# Designing a minibinder for a bacterial MepB domain protein

The target was a MepB domain containing protein from bacteria.

Target sequence: MTNRPWDILGLAQAPVPEAESADYGAGRAELHGLRLVLRIARTTPTKIGQFFTVWKRPHPGAAIAPLDDGDAVDAVIVAVADGGRHGYFIFSRAVLLERGVMSRAGMGGKRALRVYAPWCVPASSQAQRTQRWQGACFVAAGDRSGLEKQLEKLPDGAG

Starting binder sequence: MTPFEKQAKLQKAMMEGAKDDKELEAETIKFIRKLEKFAIHVYADPPDSKEEKELVEKAKKEHRKTNNKLFGGSKEVKELFEDFLKN

Structure prediction before any mutation:
Amino acid sequence: MTNRPWDILGLAQAPVPEAESADYGAGRAELHGLRLVLRIARTTPTKIGQFFTVWKRPHPGAAIAPLDDGDAVDAVIVAVADGGRHGYFIFSRAVLLERGVMSRAGMGGKRALRVYAPWCVPASSQAQRTQRWQGACFVAAGDRSGLEKQLEKLPDGAG
Amino acid sequence: MTPFEKQAKLQKAMMEGAKDDKELEAETIKFIRKLEKFAIHVYADPPDSKEEKELVEKAKKEHRKTNNKLFGGSKEVKELFEDFLKN
């Protein structure tokens, strides 16, 4: 896993890699007490947007499951790039729960997600609705002030 | 039953069938990881074009062939695998 997309976060320690989703730059990090899941989304052939996995394996013999509201995760940060355009989605726990990405007491949730950066032009109404809510979580590359504003929205883990 | 619920049942049956043979258990885990990657791309990122639907159906056929090689003697696992791939 490369740490270059995460330099903007100013992490005191390099992210801890996660082997099973290494294709998506999977890692864990802590920033100011916030527990972060890190992903690099990938462009896939024939589809607009980018894709990444966001599941866990509770123990080595278990089936993969969505991240859950009982998990120690305050946000999922997703790096996106397409040509010379790049940025980050900061998905808070609250957003992940609201949008059904994170499961609630083991119910529902998703194991992967397609993201639509602002430069994407999806044709279907479903993808357009998805892009709209994701857009509120987006920070352009180099926008340190925007990143800090998104991170300030996150609960401090006390509550 | 969702495809991931079907996958979990299939994985449990495969692991139970391999529990007494360390080499088979290791190979079964490798195969399960491939099935999980397949399920993610087939069921968690639905196709949005006819061309993508066709590629998904080809992938399902290849997974059925792999099942025949890995679990040739286990009728129960074969049935679970085929049911998983119907959808």

All structures and outcomes below are model predictions, and none was checked by experiment.

## Design 1: Q11G, E36W, P46Q

In the starting binder, the first baseline, Q11 rested against target A63. E36 formed a salt bridge with target R57 and touched I64, while the backbone of P46 hydrogen-bonded to target K47. The design badly underperformed in silico, and the model could not place it reliably. A broken ion pair or a loosened helix or loop could have been responsible, but the edits could not be separated.

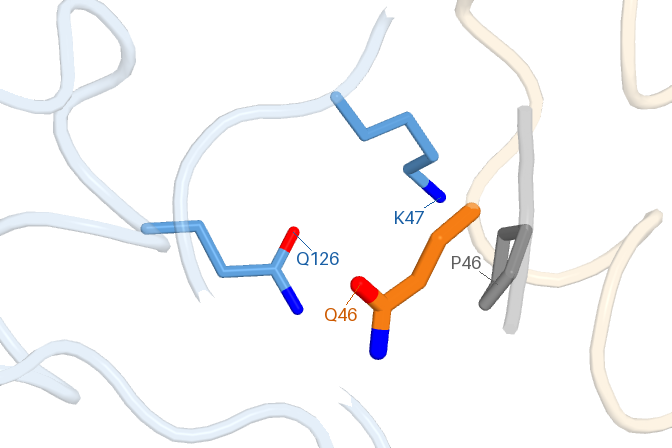
P46Q near target K47 and Q126, with the variant overlaid on the earlier pose (old side chain gray, new orange, target residues blue). In every panel, a dashed line is a polar contact in that particular model; some don't hold up in repeat predictions, and the text doesn't count them.

## Design 2: E36D, I40W, D48E

Alongside E36, binder I40 packed against target F51, I64, R111 and A112, and loop residue D48 touched target K47. The result was a large predicted loss. D36 kept the bridge to target R57 but lay near the similarly charged E20. W40 met target W55 while losing F51 and A112, and E48 made no lasting contact. Tryptophan may have been too bulky, though the other edits could also have hurt.

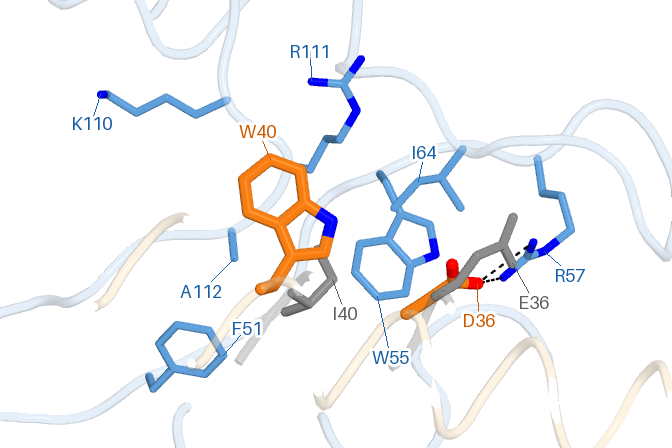
I40W and E36D among target F51, W55, R57, I64 and R111.

## Design 3: E36P, I40L, D48N

These edits replaced the same binder residues: the partner of target R57, the isoleucine against F51 and I64, and the aspartate beside K47. They were computed to be highly unfavorable, leaving no dependable binding pose. Proline disrupts helical hydrogen bonding, so placing it in helix 2 was one plausible cause.

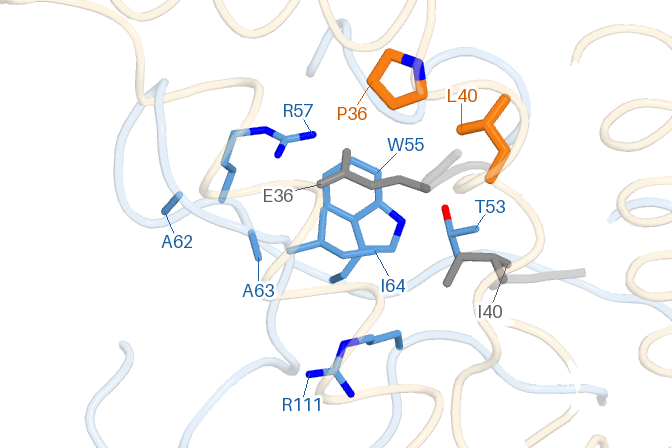
I40L and E36P overlaid on the earlier pose, near target W55, R57 and I64.

## Design 4: G17Y, H41F, E54K

Binder H41, in helix 2, lay against target F51, whereas G17 and E54 had no stable target contacts. This design was a poorer predicted binder. None of the new side chains engaged the target steadily, and binder Q11 lost target A63. Phenylalanine thus did not yield a ring pairing with F51, although the loss could not be assigned to that edit.

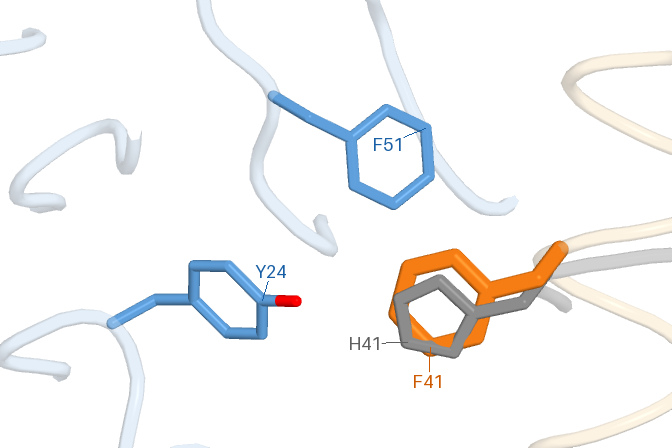
H41F beside target Y24 and F51.

## Design 5: M15Q

M15, in binder helix 1, had no persistent contact with the target. The design outperformed the baseline in silico and replaced it. Q15 hydrogen-bonded to the backbone of target G61. Loops often leave backbone groups exposed, and glutamine's amide probably supplied a partner that methionine could not.

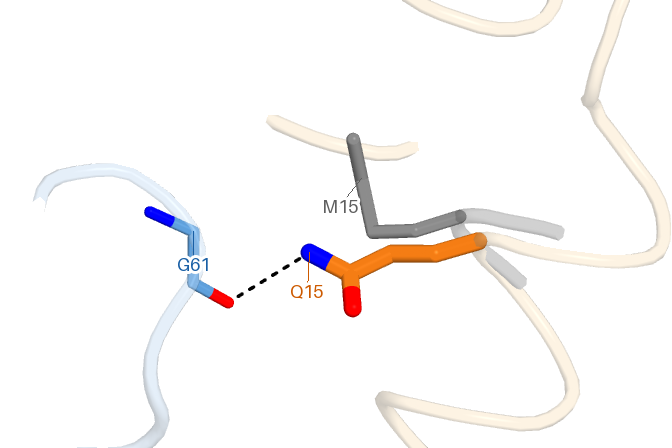
M15Q next to target G61.

## Design 6: F4I, A8I, E36A

Binder F4 packed against target R111, A8 grazed A63, and E36 still paired with R57. The combination was predicted to be very harmful, and its placement on the target was uncertain. Every design that altered E36 had now fared badly, suggesting a role for that glutamate, but other edits had always accompanied it.

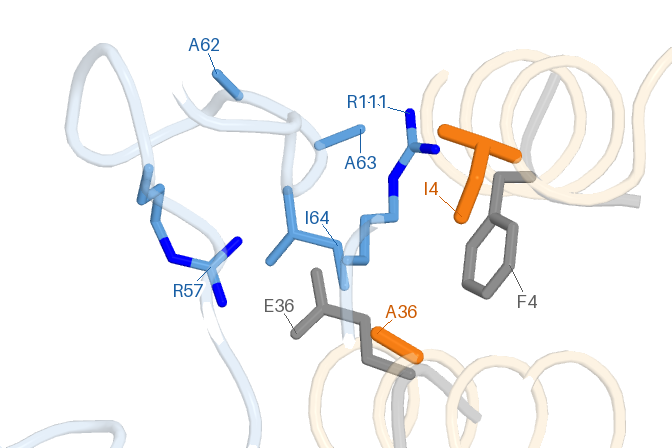
E36A and F4I overlaid on the earlier pose, near target R57, I64 and R111.

## Design 7: I40S, A44Y, D45V

Binder I40 covered the patch around target F51 and I64, and A44 brushed target A112. D45, just past helix 2, formed salt bridges with target K47 and R114. A steep predicted loss followed, with no trustworthy pose. Giving up hydrophobic packing and charge pairing together was a likely explanation.

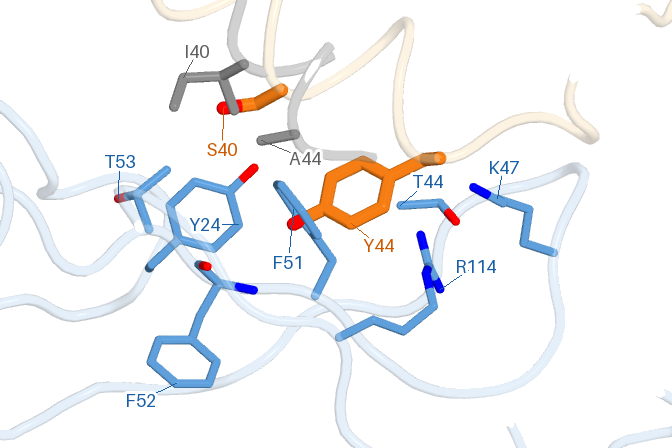
I40S and A44Y overlaid on the earlier pose, with target residues including K47, F51, T53 and R114.

## Design 8: D48N

Binder D48 made only glancing contact with target K47 in this baseline. The edit was computed to be strongly unfavorable. N48 actually packed against K47, while the distant binder Q11 lost its hydrogen bond to the backbone of target A62. Removing a negative charge near a lysine may have mattered, but the contacts did not explain so large an effect.

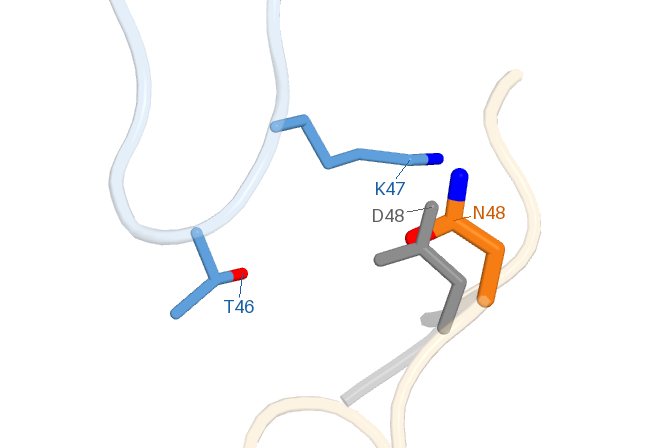
D48N near target T46 and K47.

## Design 9: L10A

L10, in binder helix 1, did not steadily touch the target. The alanine variant was a much poorer predicted binder. A10 made no contact either, but the pose shifted. Despite new contacts elsewhere, binder F4 left target R111, and Q11 lost its hydrogen bonds to the target backbone at G61 and A62. Leucine may have supported the internal packing that positioned helix 1.

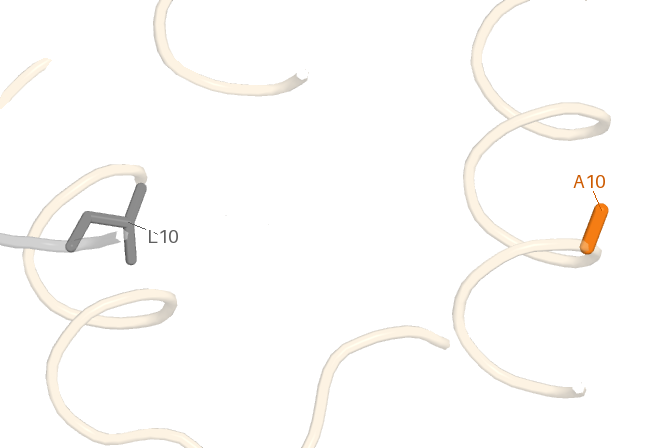
L10A, with the old binder overlaid on the new pose and no target residue close enough to draw.

## Design 10: A44E, L55Q, H63L

Binder A44, at the end of helix 2, only skimmed target A112, and L55 and H63 in helix 3 lacked stable target contacts. Together the edits gave a predicted gain, and all were carried into the new baseline. E44 packed against target K110 and hydrogen-bonded to the backbone of R111. Q55 grazed target T46, binder E51 gained packing there, and L63 stayed out of contact. An acid plausibly suited the basic loop, but the credit belonged to the set.

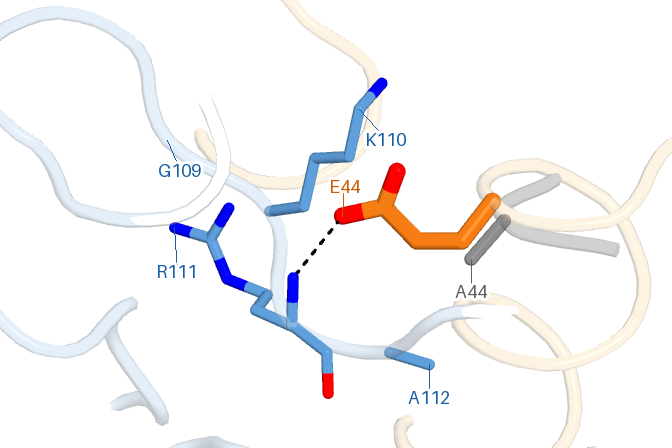
A44E beside target G109, K110, R111 and A112.

## Design 11: E44Y

The newly installed binder E44 touched target K110 and the backbone of R111. Tyrosine underperformed it in silico. Y44 kept those contacts and added packing with target F51, R111 and A112, but binder E51 and E52 lost their packing on target T46 and K47, respectively. The extra surface apparently did not make up for the missing charge or the reduced helix 3 contact.

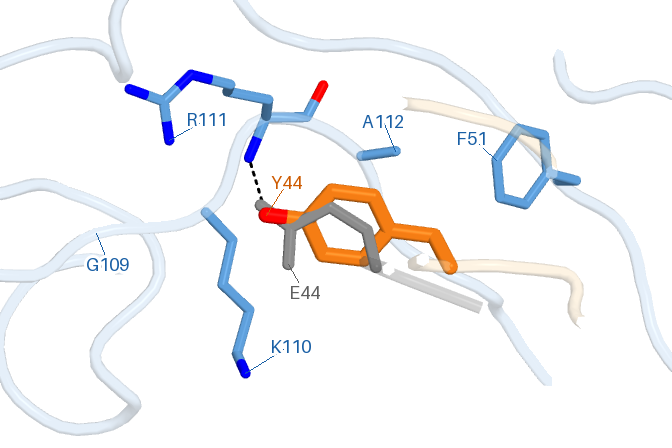
E44Y against target F51, K110, R111 and A112.

## Design 12: H41L

Binder H41 still leaned on target F51. The edit was predicted to be harmless but no improvement, so the baseline stayed. L41 made no lasting contact, and binder I40 lost target W55. The histidine's contact therefore seemed dispensable, and its removal alone probably did not explain design 4.

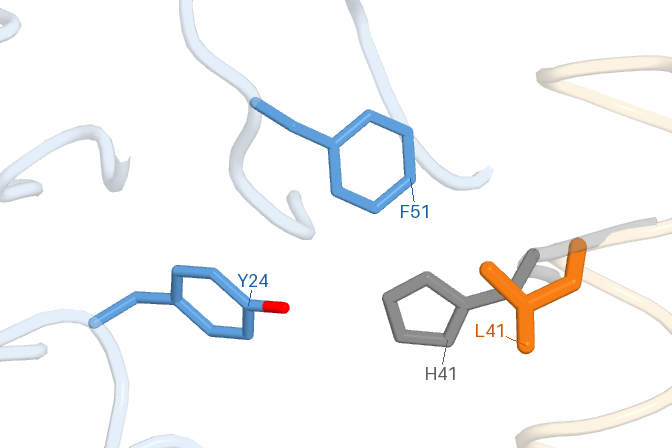
H41L near target Y24 and F51.

## Design 13: D45Y

Binder D45 bridged target K47 and R114 and packed against F51. Tyrosine was computed to be unfavorable. Y45 touched target F51, A112 and L113 and hydrogen-bonded to the A112 backbone, but the salt bridges vanished, and binder I40 lost target T53 and W55. A carboxylate likely suited the neighboring positive charges better than a ring did.

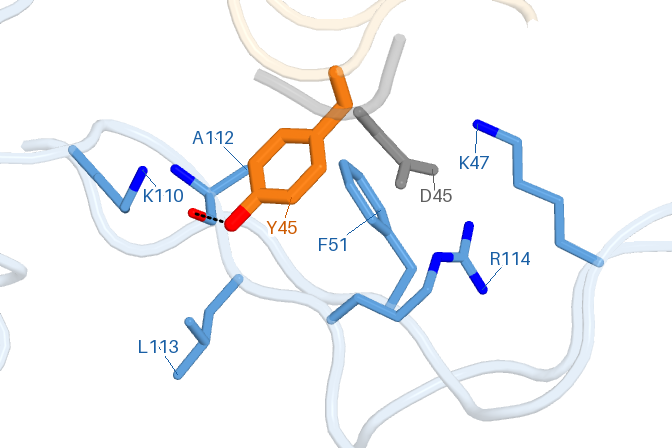
D45Y among target K47, F51, A112, L113 and R114.

## Design 14: A8L, H41N, E44I

Binder A8 lightly touched target A63, H41 met F51, and E44 engaged K110 and R111. The design fell far below the baseline in silico. L8 still only grazed A63, N41 lost contact, and I44 packed against target F51, R111 and A112 without the hydrogen bond. Binder Q11, E51 and E52 also lost contacts, so the damage may have been spread across the interface.

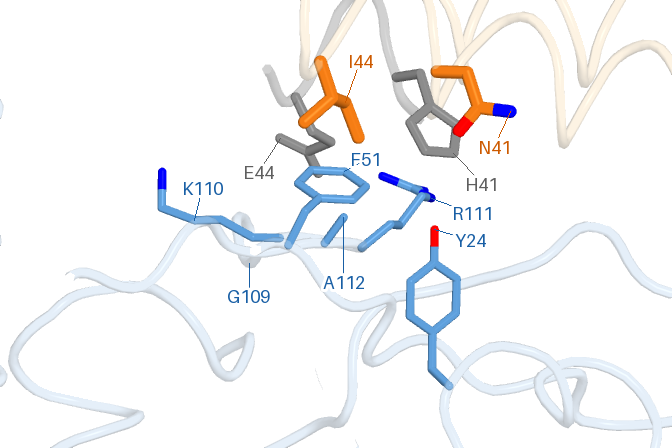
E44I and H41N near target Y24, F51, K110, R111 and A112.

## Design 15: E44I

Here binder E44, the partner of target K110 and the R111 backbone, was replaced on its own. This was a predicted loss, milder than in design 14, implying that A8L, H41N or both had added harm there. I44 packed against target R111 and A112 but lost K110 and the hydrogen bond, and binder E51 again left target T46. Since tyrosine had kept the bond and still underperformed, glutamate's charge or fit probably mattered too.

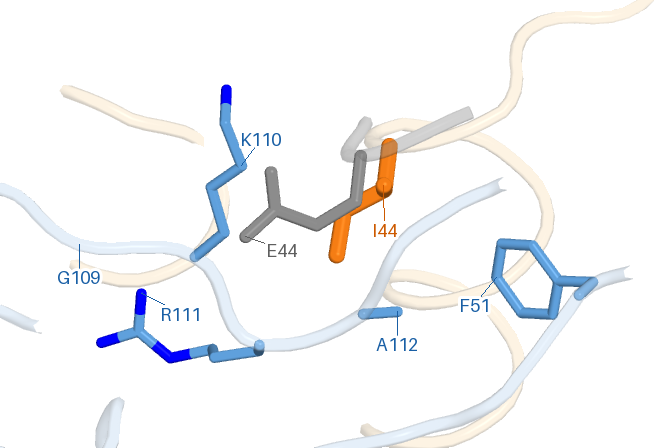
E44I beside target K110, R111 and A112.

## Design 16: I40H

In this baseline, binder I40 sat against target F51, T53, W55 and I64. Histidine was predicted to be harmful. H40 hydrogen-bonded to target W55 and reached A112 but lost I64, while binder E52 lost packing on target T46. The new bond probably did not repay the cost of putting a polar ring on a largely hydrophobic patch.

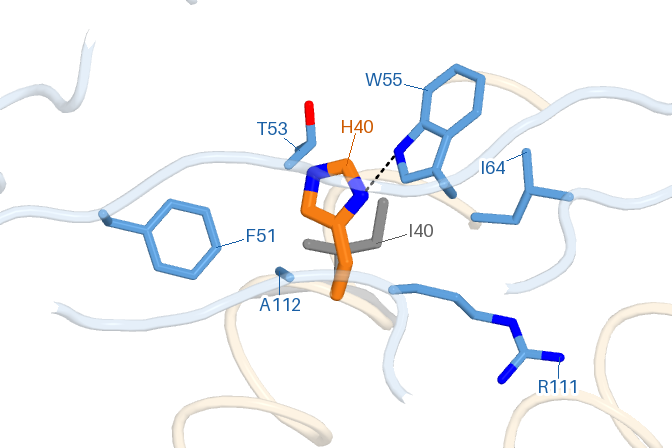
I40H among target F51, T53, W55, I64 and A112.

## What this target wants from a binder

The best was design 10, carrying M15Q, A44E, L55Q and H63L. It was a far better predicted binder than the start, with a confidently modelled interface.

Final sequence: MTPFEKQAKLQKAMQEGAKDDKELEAETIKFIRKLEKFAIHVYEDPPDSKEEKEQVEKAKKELRKTNNKLFGGSKEVKELFEDFLKN

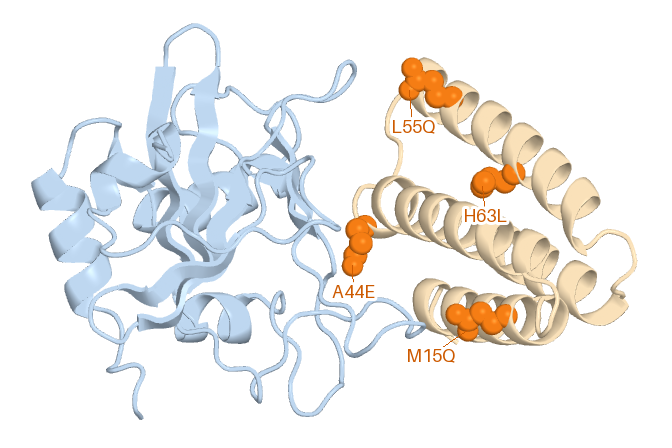
The final complex, with the target pale blue, the binder pale orange and side chains that differ from the start as orange spheres.

The predictions favored a compact hydrophobic side chain, isoleucine, at binder position 40, against target F51, T53, W55 and I64. Around it they favored acids facing basic target residues: E44 by K110 and R111, D45 between K47 and R114, and D48 near K47. E36 opposite target R57 fitted this pattern but was never edited alone.

In binder helix 1, Q15 was favored for reaching the target backbone at G61, alongside Q11 at G61 and A62. Binder F4 on target R111, R33 paired with target E20, and E51 and E52 near target T46 extended the interface, though none was tested separately. Binder position 41 tolerated leucine.

The predictions argued against trading binder acids at 44 and 45 for aromatic or hydrophobic side chains, neutralizing D48, placing histidine at 40, or shortening L10, even though that leucine made no steady contact with the target.